A tryptophan on a loop, just past a short helix, is the landmark of this site on a DUF6415 family natural product biosynthesis protein from Streptomyces. The design facing it is a 72-residue minibinder. All structures here are computed, and the effect of each substitution is inferred from the predicted interface rather than measured.

Target sequence, possibly one domain of the protein: MRSVLERIKNWEPLDVEEVFDDLDTAIGDQTPPAAVTDTLVDRLRNHLKQLSDIAVADEQYPPTAEMLRLVVRGVPLREECVPADYQQAVGLARRLAFVTSYLVDELIEAHYIKEAE

Starting binder: SLPYLSKEEIIAMLESEDPEDRREVLEWMLDAFRANGIPIDIPEGASVDELYDIVESVMDEYSGNYDRYFYQ

Predicted starting complex, target first:
Amino acid sequence: MRSVLERIKNWEPLDVEEVFDDLDTAIGDQTPPAAVTDTLVDRLRNHLKQLSDIAVADEQYPPTAEMLRLVVRGVPLREECVPADYQQAVGLARRLAFVTSYLVDELIEAHYIKEAE
Amino acid sequence: SLPYLSKEEIIAMLESEDPEDRREVLEWMLDAFRANGIPIDIPEGASVDELYDIVESVMDEYSGNYDRYFYQ
């Protein structure tokens, strides 16, 4: 049986500002630089996994149909290897970012999470 | 409305040697759970240890979305 302290220590809080910053990097006005694209893919994978876990974690608040579709669509995207080709890696980052953006918006709309500020 | 506490602040208050810090964060958590519809009966005059046991029981039963409870 875990203590209150252990449960809080094991909890990974969602950083919504970081999610939106990384989304802007991937699908904003400018293409992400080559130097950061692989790291950006890894960060977006983690964001999408964390948001997916939030969507399905609570029996009292099951995912909406749209949340579930996004969670399922996200699974193969998170498992794709990062391509060596820069344009293909940017393409993967952008596909991850779109699914992540739709899912975070659904979670905010349903009041599962709060948008920062 | 629930004031914001970071994960680091929650841990620091739970680990504090001052029982009033521990009471404050435990009451904060209970307020968050009740705001999310979890029915919790807190005895009047509950000790810090009793509050801790209540929070632990809620977390055992509702192992769900702490972001929703604390940061909504």
């Amino acid at each position: 049986m875990r203590s209150v302290l252990e449960r809080i220590k094991n909890w990974e809080p969602l950083d919504v500002e970081e999610v939106f910053d990384d989304l802007d990097t991937a699908i904003g006005d400018q293409t992400p630089p080559a130097a950061v694209t692989d790291t950006l893919v890894d960060r977006l994978r983690n964001h999408l996994k964390q948001l997916s876990d939030i969507a399905v974690a609570d029996e009292q608040y099951p995912p909406t149909a749209e949340m579930l579709r996004l969670v399922v669509r996200g699974v193969p995207l998170r498992e794709e290897c990062v391509p060596a080709d820069y344009q293909q890696a940017v393409g993967l980052a952008r596909r991850l970012a779109f699914v992540t953006s739709y899912l975070v918006d659904e979670l905010i709309e349903a009041h599962y999470i709060k948008e920062a500020e | 409305s629930l004031p914001y506490l970071s994960k680091e602040e929650i841990i620091a208050m739970l680990e504090s040697e001052d029982p009033e810090d521990r009471r404050e964060v435990l009451e904060w958590m209970l307020d968050a759970f009740r705001a999310n519809g979890i029915p919790i009966d807190i005895p009047e005059g509950a000790s810090v240890d009793e509050l801790y046991d209540i929070v632990e029981s809620v977390m055992d039963e509702y192992s769900g979305n702490y972001d929703r409870y604390f940061y909504q």

The binder's three helices gather around target V4, L5, R7, I8 and K9, while its tail runs past the tryptophan, W11. Substitutions are always in the binder. Each variant is built on and compared with the current lead, the best design so far, which at first is the starting binder.

Q: What follows from G to I at position 64 with D to I at position 67? G64 grazes target A57. D67 hydrogen-bonds to target W11 and the L14 backbone, and lies against W11, P13, L14 and I54.

A: The modelled interface deteriorates sharply, and the lead stands. No reliable pose emerges. Isoleucine cannot make side-chain hydrogen bonds, and replacing glycine restricts the backbone, so either substitution could be responsible.

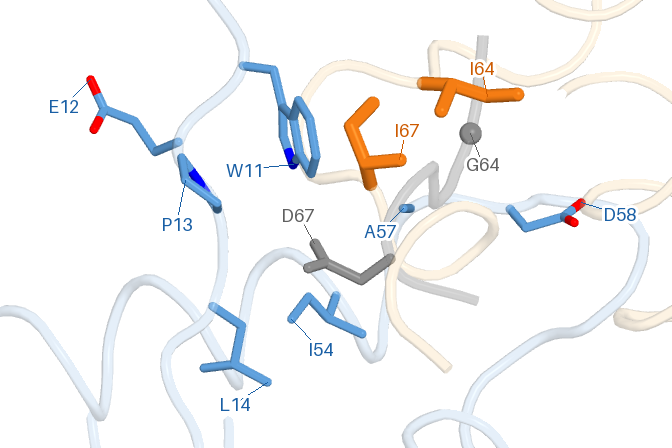
D to I at position 67 and G to I at position 64 near target W11, L14 and A57, with old side chains gray, new ones orange and target residues blue. Only one of the repeated predictions is pictured each time, with dashes for its possible hydrogen bonds; the text counts only contacts that most of the models share.

Q: How does M to Y at position 59 fare with D to V at position 67? M59 rests on target V4, R7 and I8, its backbone bonding to R7, while D67 bonds to target W11 and L14.

A: The pair is predicted to be very damaging and is dropped. The binder cannot be placed with confidence. Position 67 again loses its polar group, and a rigid ring may fit poorly where flexible methionine lay.

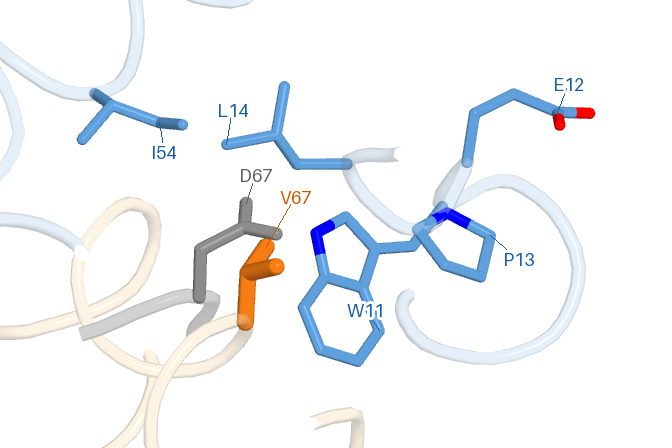
D to V at position 67, beside target W11, P13, L14 and I54.

Q: What about R to I at position 34 and I to V at position 42? Neither original residue, in the second helix and the following loop, touches the target consistently.

A: Both are predicted to be tolerated, with no real gain, so the lead is unchanged. The new residues also stay off the target, which probably explains the indifference.

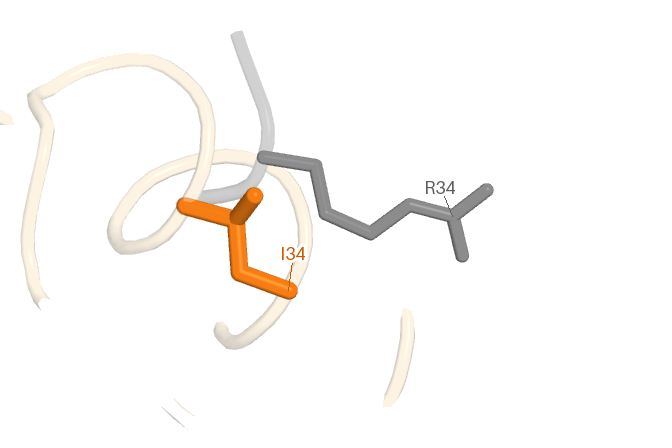
R to I at position 34, with no target residue close enough to draw.

Q: Binder L14 meets target V4 and L5, and binder F70 meets target I8 and W11. What happens with L to V at position 14 and F to Y at position 70?

A: This variant is computed to be strongly unfavorable and is discarded. It has no dependable pose to inspect. Valine shortens a hydrophobic contact and tyrosine brings a hydroxyl to a largely nonpolar surface, both plausible costs.

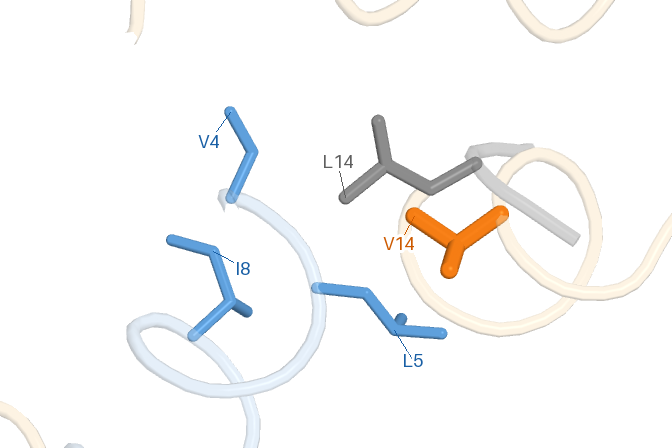
L to V at position 14, overlaid on the earlier pose beside target V4, L5 and I8.

Q: What comes of V to L at position 55 with D to N at position 67? V55 touches target V4 from the third helix, and D67 bonds to target W11 and L14.

A: The modelled interface improves, and this becomes the current lead. L55 still touches target V4, and N67 keeps the hydrogen bonds while leaving target P13 and I54. Binder Y62 now meets target Y61 and binder N65 bonds to the target Y112 backbone, though M59 loses its bond to target R7. Leucine may fill space better, or the neutral amide may let the tail settle differently.

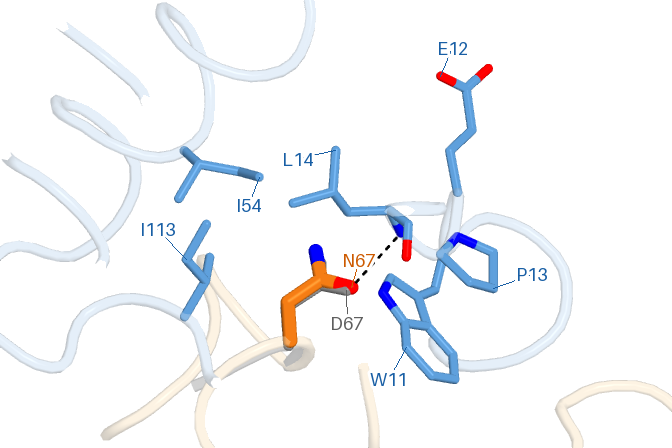
D to N at position 67, beside target W11, L14 and I113.

Q: Binder I10 touches target I8, and binder M59 spans target V4, R7 and I8. How do I to L at position 10 and M to L at position 59 compare with the lead?

A: They are predicted to diminish binding and are not kept. L10 retains target I8, but binder L59 and I11 lose it, while binder Y66 picks it up. Branched leucine may lack methionine's reach, although the substitutions are not tested separately.

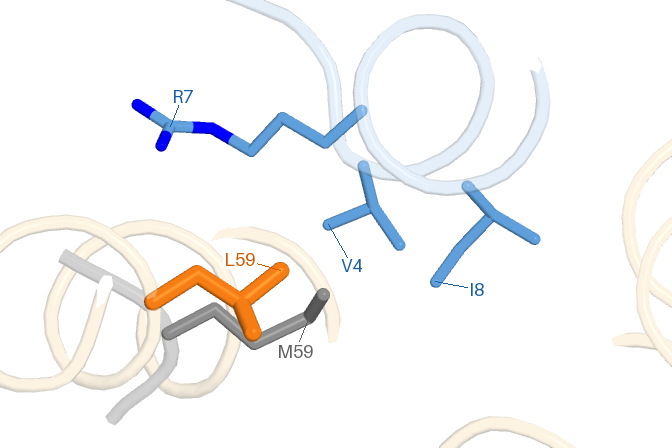
M to L at position 59, facing target V4, R7 and I8.

Q: What is the effect of G to P at position 64 with N to P at position 67? G64 skims target A57, and N67 hydrogen-bonds to target W11 and the L14 backbone.

A: The result is computed to be highly unfavorable, so the lead holds. The prediction settles on no trustworthy arrangement. Proline constrains the backbone and donates no hydrogen bond, which could keep the tail from following the target's loop.

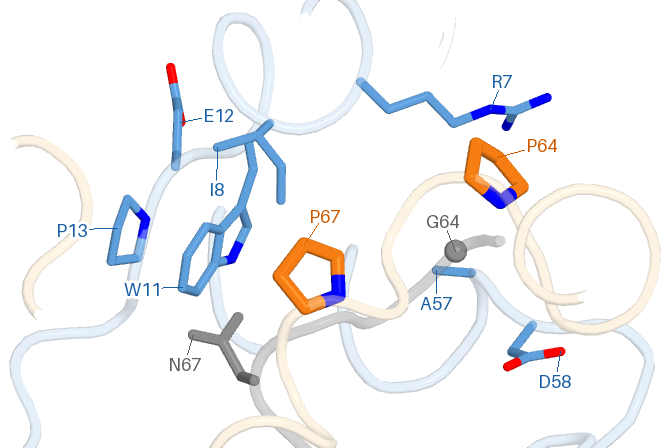
N to P at position 67 and G to P at position 64, overlaid on the earlier pose near target W11, P13 and A57.

Q: Binder I11 lies against target L5, I8 and K9, while G64 only brushes target A57. What do I to Q at position 11 and G to M at position 64 do?

A: The modelled interface is about as good as before, and the lead stays. Q11 keeps only target L5, and M64 brushes target A57 and D58. Binder M29 and M59 leave target I8, but new hydrogen bonds, including those from binder N36 to target Y61 and K114, may compensate. Position 64 evidently need not be glycine.

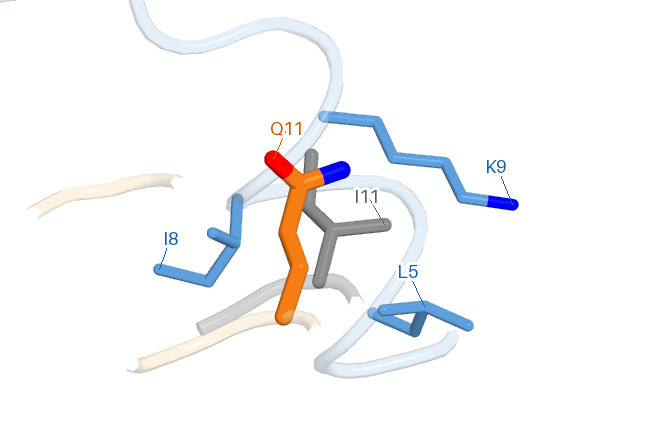
I to Q at position 11, facing target L5, I8 and K9.

Q: How does L to V at position 14 fare alongside N to D at position 67? Binder L14 covers target V4 and L5, and N67 bonds to target W11 and L14.

A: The modelled interface deteriorates, and neither substitution is retained. V14 no longer reaches target V4. D67 regains target P13 and I54, but the tail loses bonds to the backbone of target H111 and Y112. Both variants with V14 fall behind, suggesting that leucine's length helps, though neither isolates it.

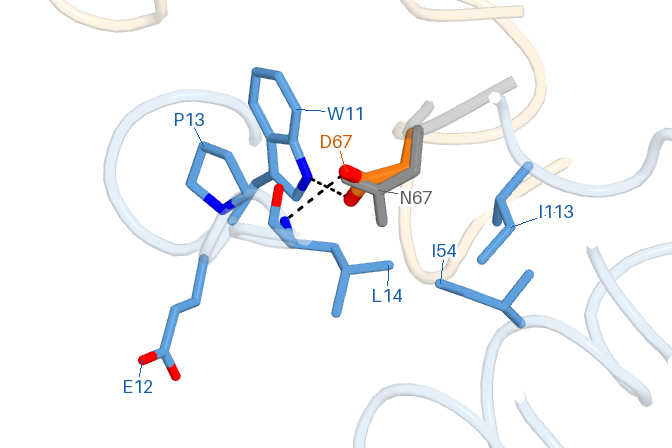
N to D at position 67, beside target W11, P13, L14 and I54.

Q: Binder E56 hydrogen-bonds to target S3, and F70 sits against target I8 and W11. What follows from E to V at position 56 and F to Q at position 70?

A: Together they are predicted to diminish binding greatly, leaving the lead in place. No convincing complex forms. Losing a hydrogen-bond acceptor, losing an aromatic partner for the tryptophan, or both could account for this.

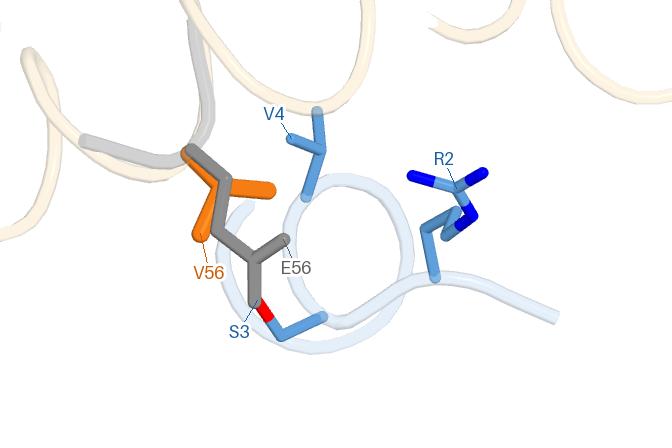
E to V at position 56, overlaid on the earlier pose beside target R2, S3 and V4.

Q: What about I to Y at position 10 with D to Y at position 49? I10 contacts target I8, whereas D49, in the third helix, has no lasting target contact.

A: The pair is computed to be neutral and is not carried forward. Y10 only skims target I8 and W11, and Y49 stays clear, so the larger rings seem to add little useful packing.

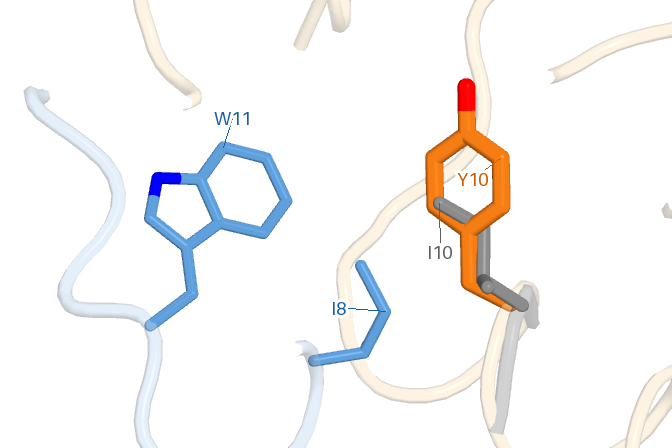
I to Y at position 10, near target I8 and W11.

Q: Neither binder I38, in a loop, nor binder D49 steadily touches the target. What happens with I to V at position 38 and D to P at position 49?

A: This variant is predicted to be advantageous and takes over as the current lead. V38 grazes target Y61, and P49 remains off the interface. Binder N36 gains a hydrogen bond to target K114, while N67 stops packing against target L14. These contacts do not clearly explain the gain; proline might steady the start of the third helix.

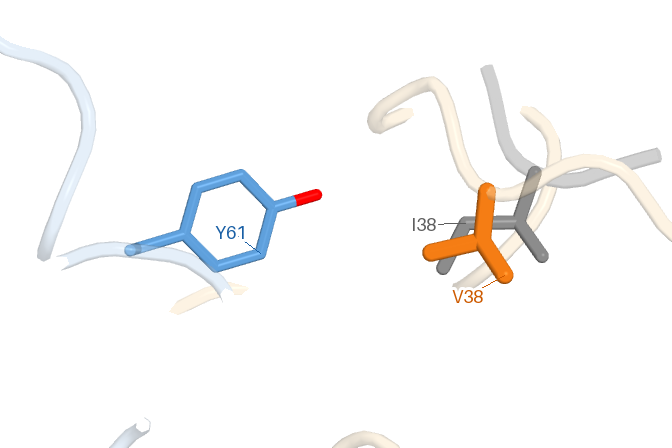
I to V at position 38, near target Y61.

Q: What results from I to M at position 10 and S to G at position 63? I10 rests on target I8, and S63, where the tail begins, lightly touches target R7 and D58.

A: The combination is predicted to boost binding, and both substitutions join the lead. M10 keeps target I8, while G63 has no consistent contact. The M59 backbone bonds to target R7 again, and N67 loses its hydrogen bond to target W11, so that bond appears dispensable. Methionine may adapt better to the surface, or glycine may ease the turn into the tail.

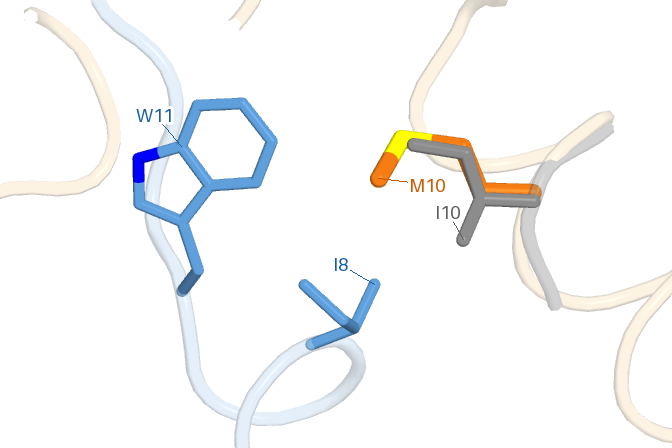
I to M at position 10, near target I8 and W11.

Q: Binder K7, in the first helix, lies along target I8, K9 and P13 and hydrogen-bonds to the backbones of K9 and W11. Binder F70 rests on target W11. What comes of K to H at position 7 and F to S at position 70?

A: The modelled interface deteriorates severely, and the current lead remains. The binder's placement is too uncertain to read contacts from. Histidine may be too short to reach the backbone carbonyls, and serine offers the tryptophan little surface. Every variant that replaces F70 fares badly, which points to that ring, although each carries a second substitution.

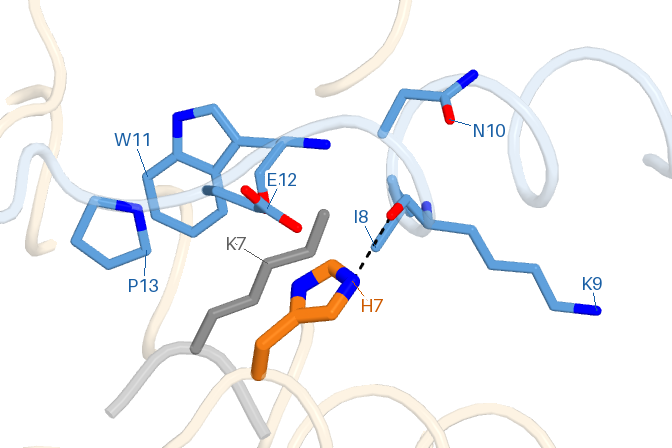
K to H at position 7, beside target I8, K9, W11 and P13.

Q: Binder N65 bonds to the target Y112 backbone, while N67 touches target W11 and bonds to the backbones of L14 and K114. How do N to W at position 65 and N to F at position 67 fare?

A: They are computed to be very unfavorable and are set aside. W65 lies against target D58 and Y61, and F67 against target W11 and I54. The asparagines' bonds vanish, as do those from the binder R68 backbone to target Y112 and K114. Added aromatic packing apparently cannot replace this polar network.

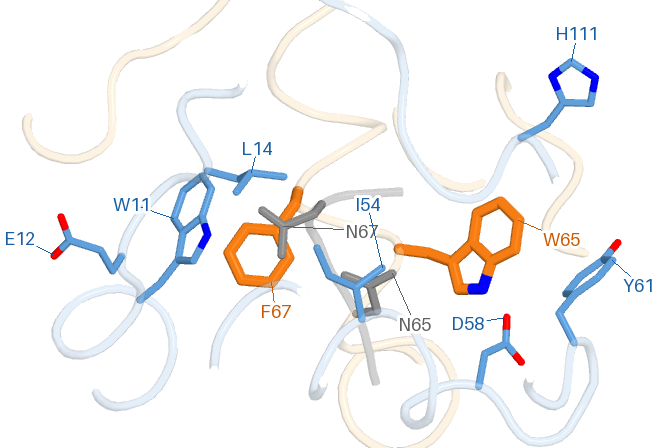
N to F at position 67 and N to W at position 65, near target W11, I54, D58 and Y61.

Q: What do M to R at position 29 and Y to N at position 62 do? M29 touches target I8 from the second helix, and Y62 lies against target Q60 and Y61 from the third.

A: The pair is predicted to be highly damaging, so the lead is kept. No credible pose is found. Arginine may put a charge into the hydrophobic cluster around target I8, and asparagine probably cannot cover the surface that the tyrosine ring does.

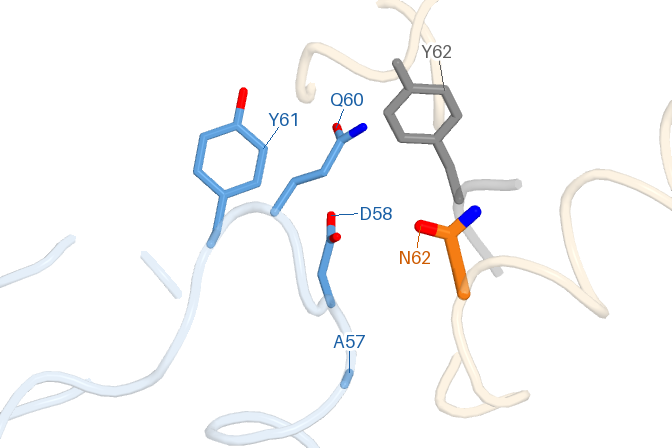
Y to N at position 62, near target A57, D58, Q60 and Y61.

Q: Binder L55 contacts target V4, while N67 touches target W11 and bonds to the backbones of L14 and K114. What happens with L to V at position 55 and N to D at position 67?

A: This return to the starting residues is predicted to be tolerated, with no clear change, and the lead stays. V55 still meets target V4. D67 bonds to target W11 and the L14 backbone and lies against W11, L14 and I54, without the bond to K114. The earlier advantage of L55 with N67 thus seems to depend on the surrounding sequence.

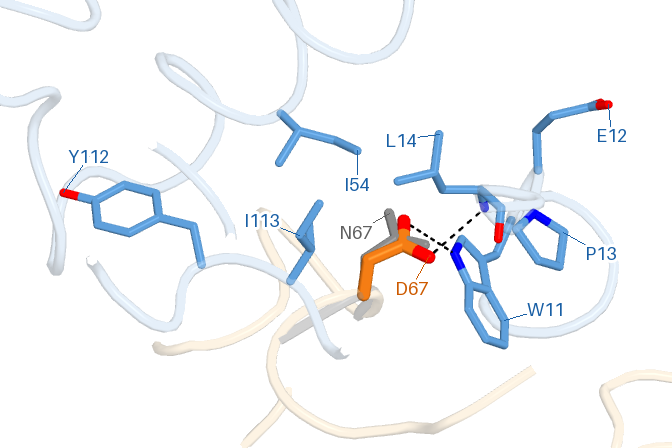
N to D at position 67, beside target W11, L14, I54 and Y112.

The best design overall carries M10, V38, P49, L55, G63 and N67 in place of the starting residues. Its interface is predicted with confidence and is computed to be far more favorable than that of the starting binder.

Final binder: SLPYLSKEEMIAMLESEDPEDRREVLEWMLDAFRANGVPIDIPEGASVPELYDILESVMDEYGGNYNRYFYQ

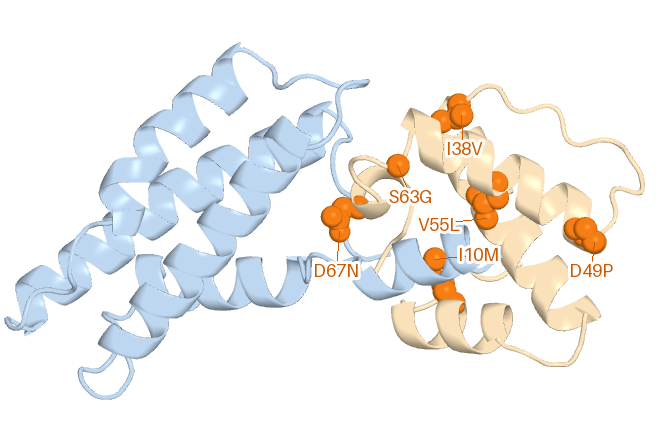
The whole final complex, with the target pale blue, the binder pale orange and the side chains that differ from the start as orange spheres.

For this target, the predictions favor a hydrophobic cover over target V4, L5 and I8, supplied by binder M10, I11, L14, M29, L55 and M59. Reach seems to matter at positions 14 and 59, while positions 10, 11 and 55 allow some variety. Polar side chains line the edge: binder K7 bonds to the target backbone, E56 bonds to target S3, and E15 and D60 form salt bridges with target K9 and R7, respectively.

They also favor aromatic rings at binder F70, against target W11, and at binder Y62, against target Q60 and Y61. The tail does best with small hydrogen-bonding side chains, asparagine at 65 and asparagine or aspartate at 67, which together with binder R68 tie it to the target backbone around L14 and Y112. Because substitutions come in pairs, individual blame remains an inference, but the predictions argue against hydrophobic residues or proline at 67, a bulky ring at 65, a shorter side chain at 14, a charge at 29, and replacing M59 or F70.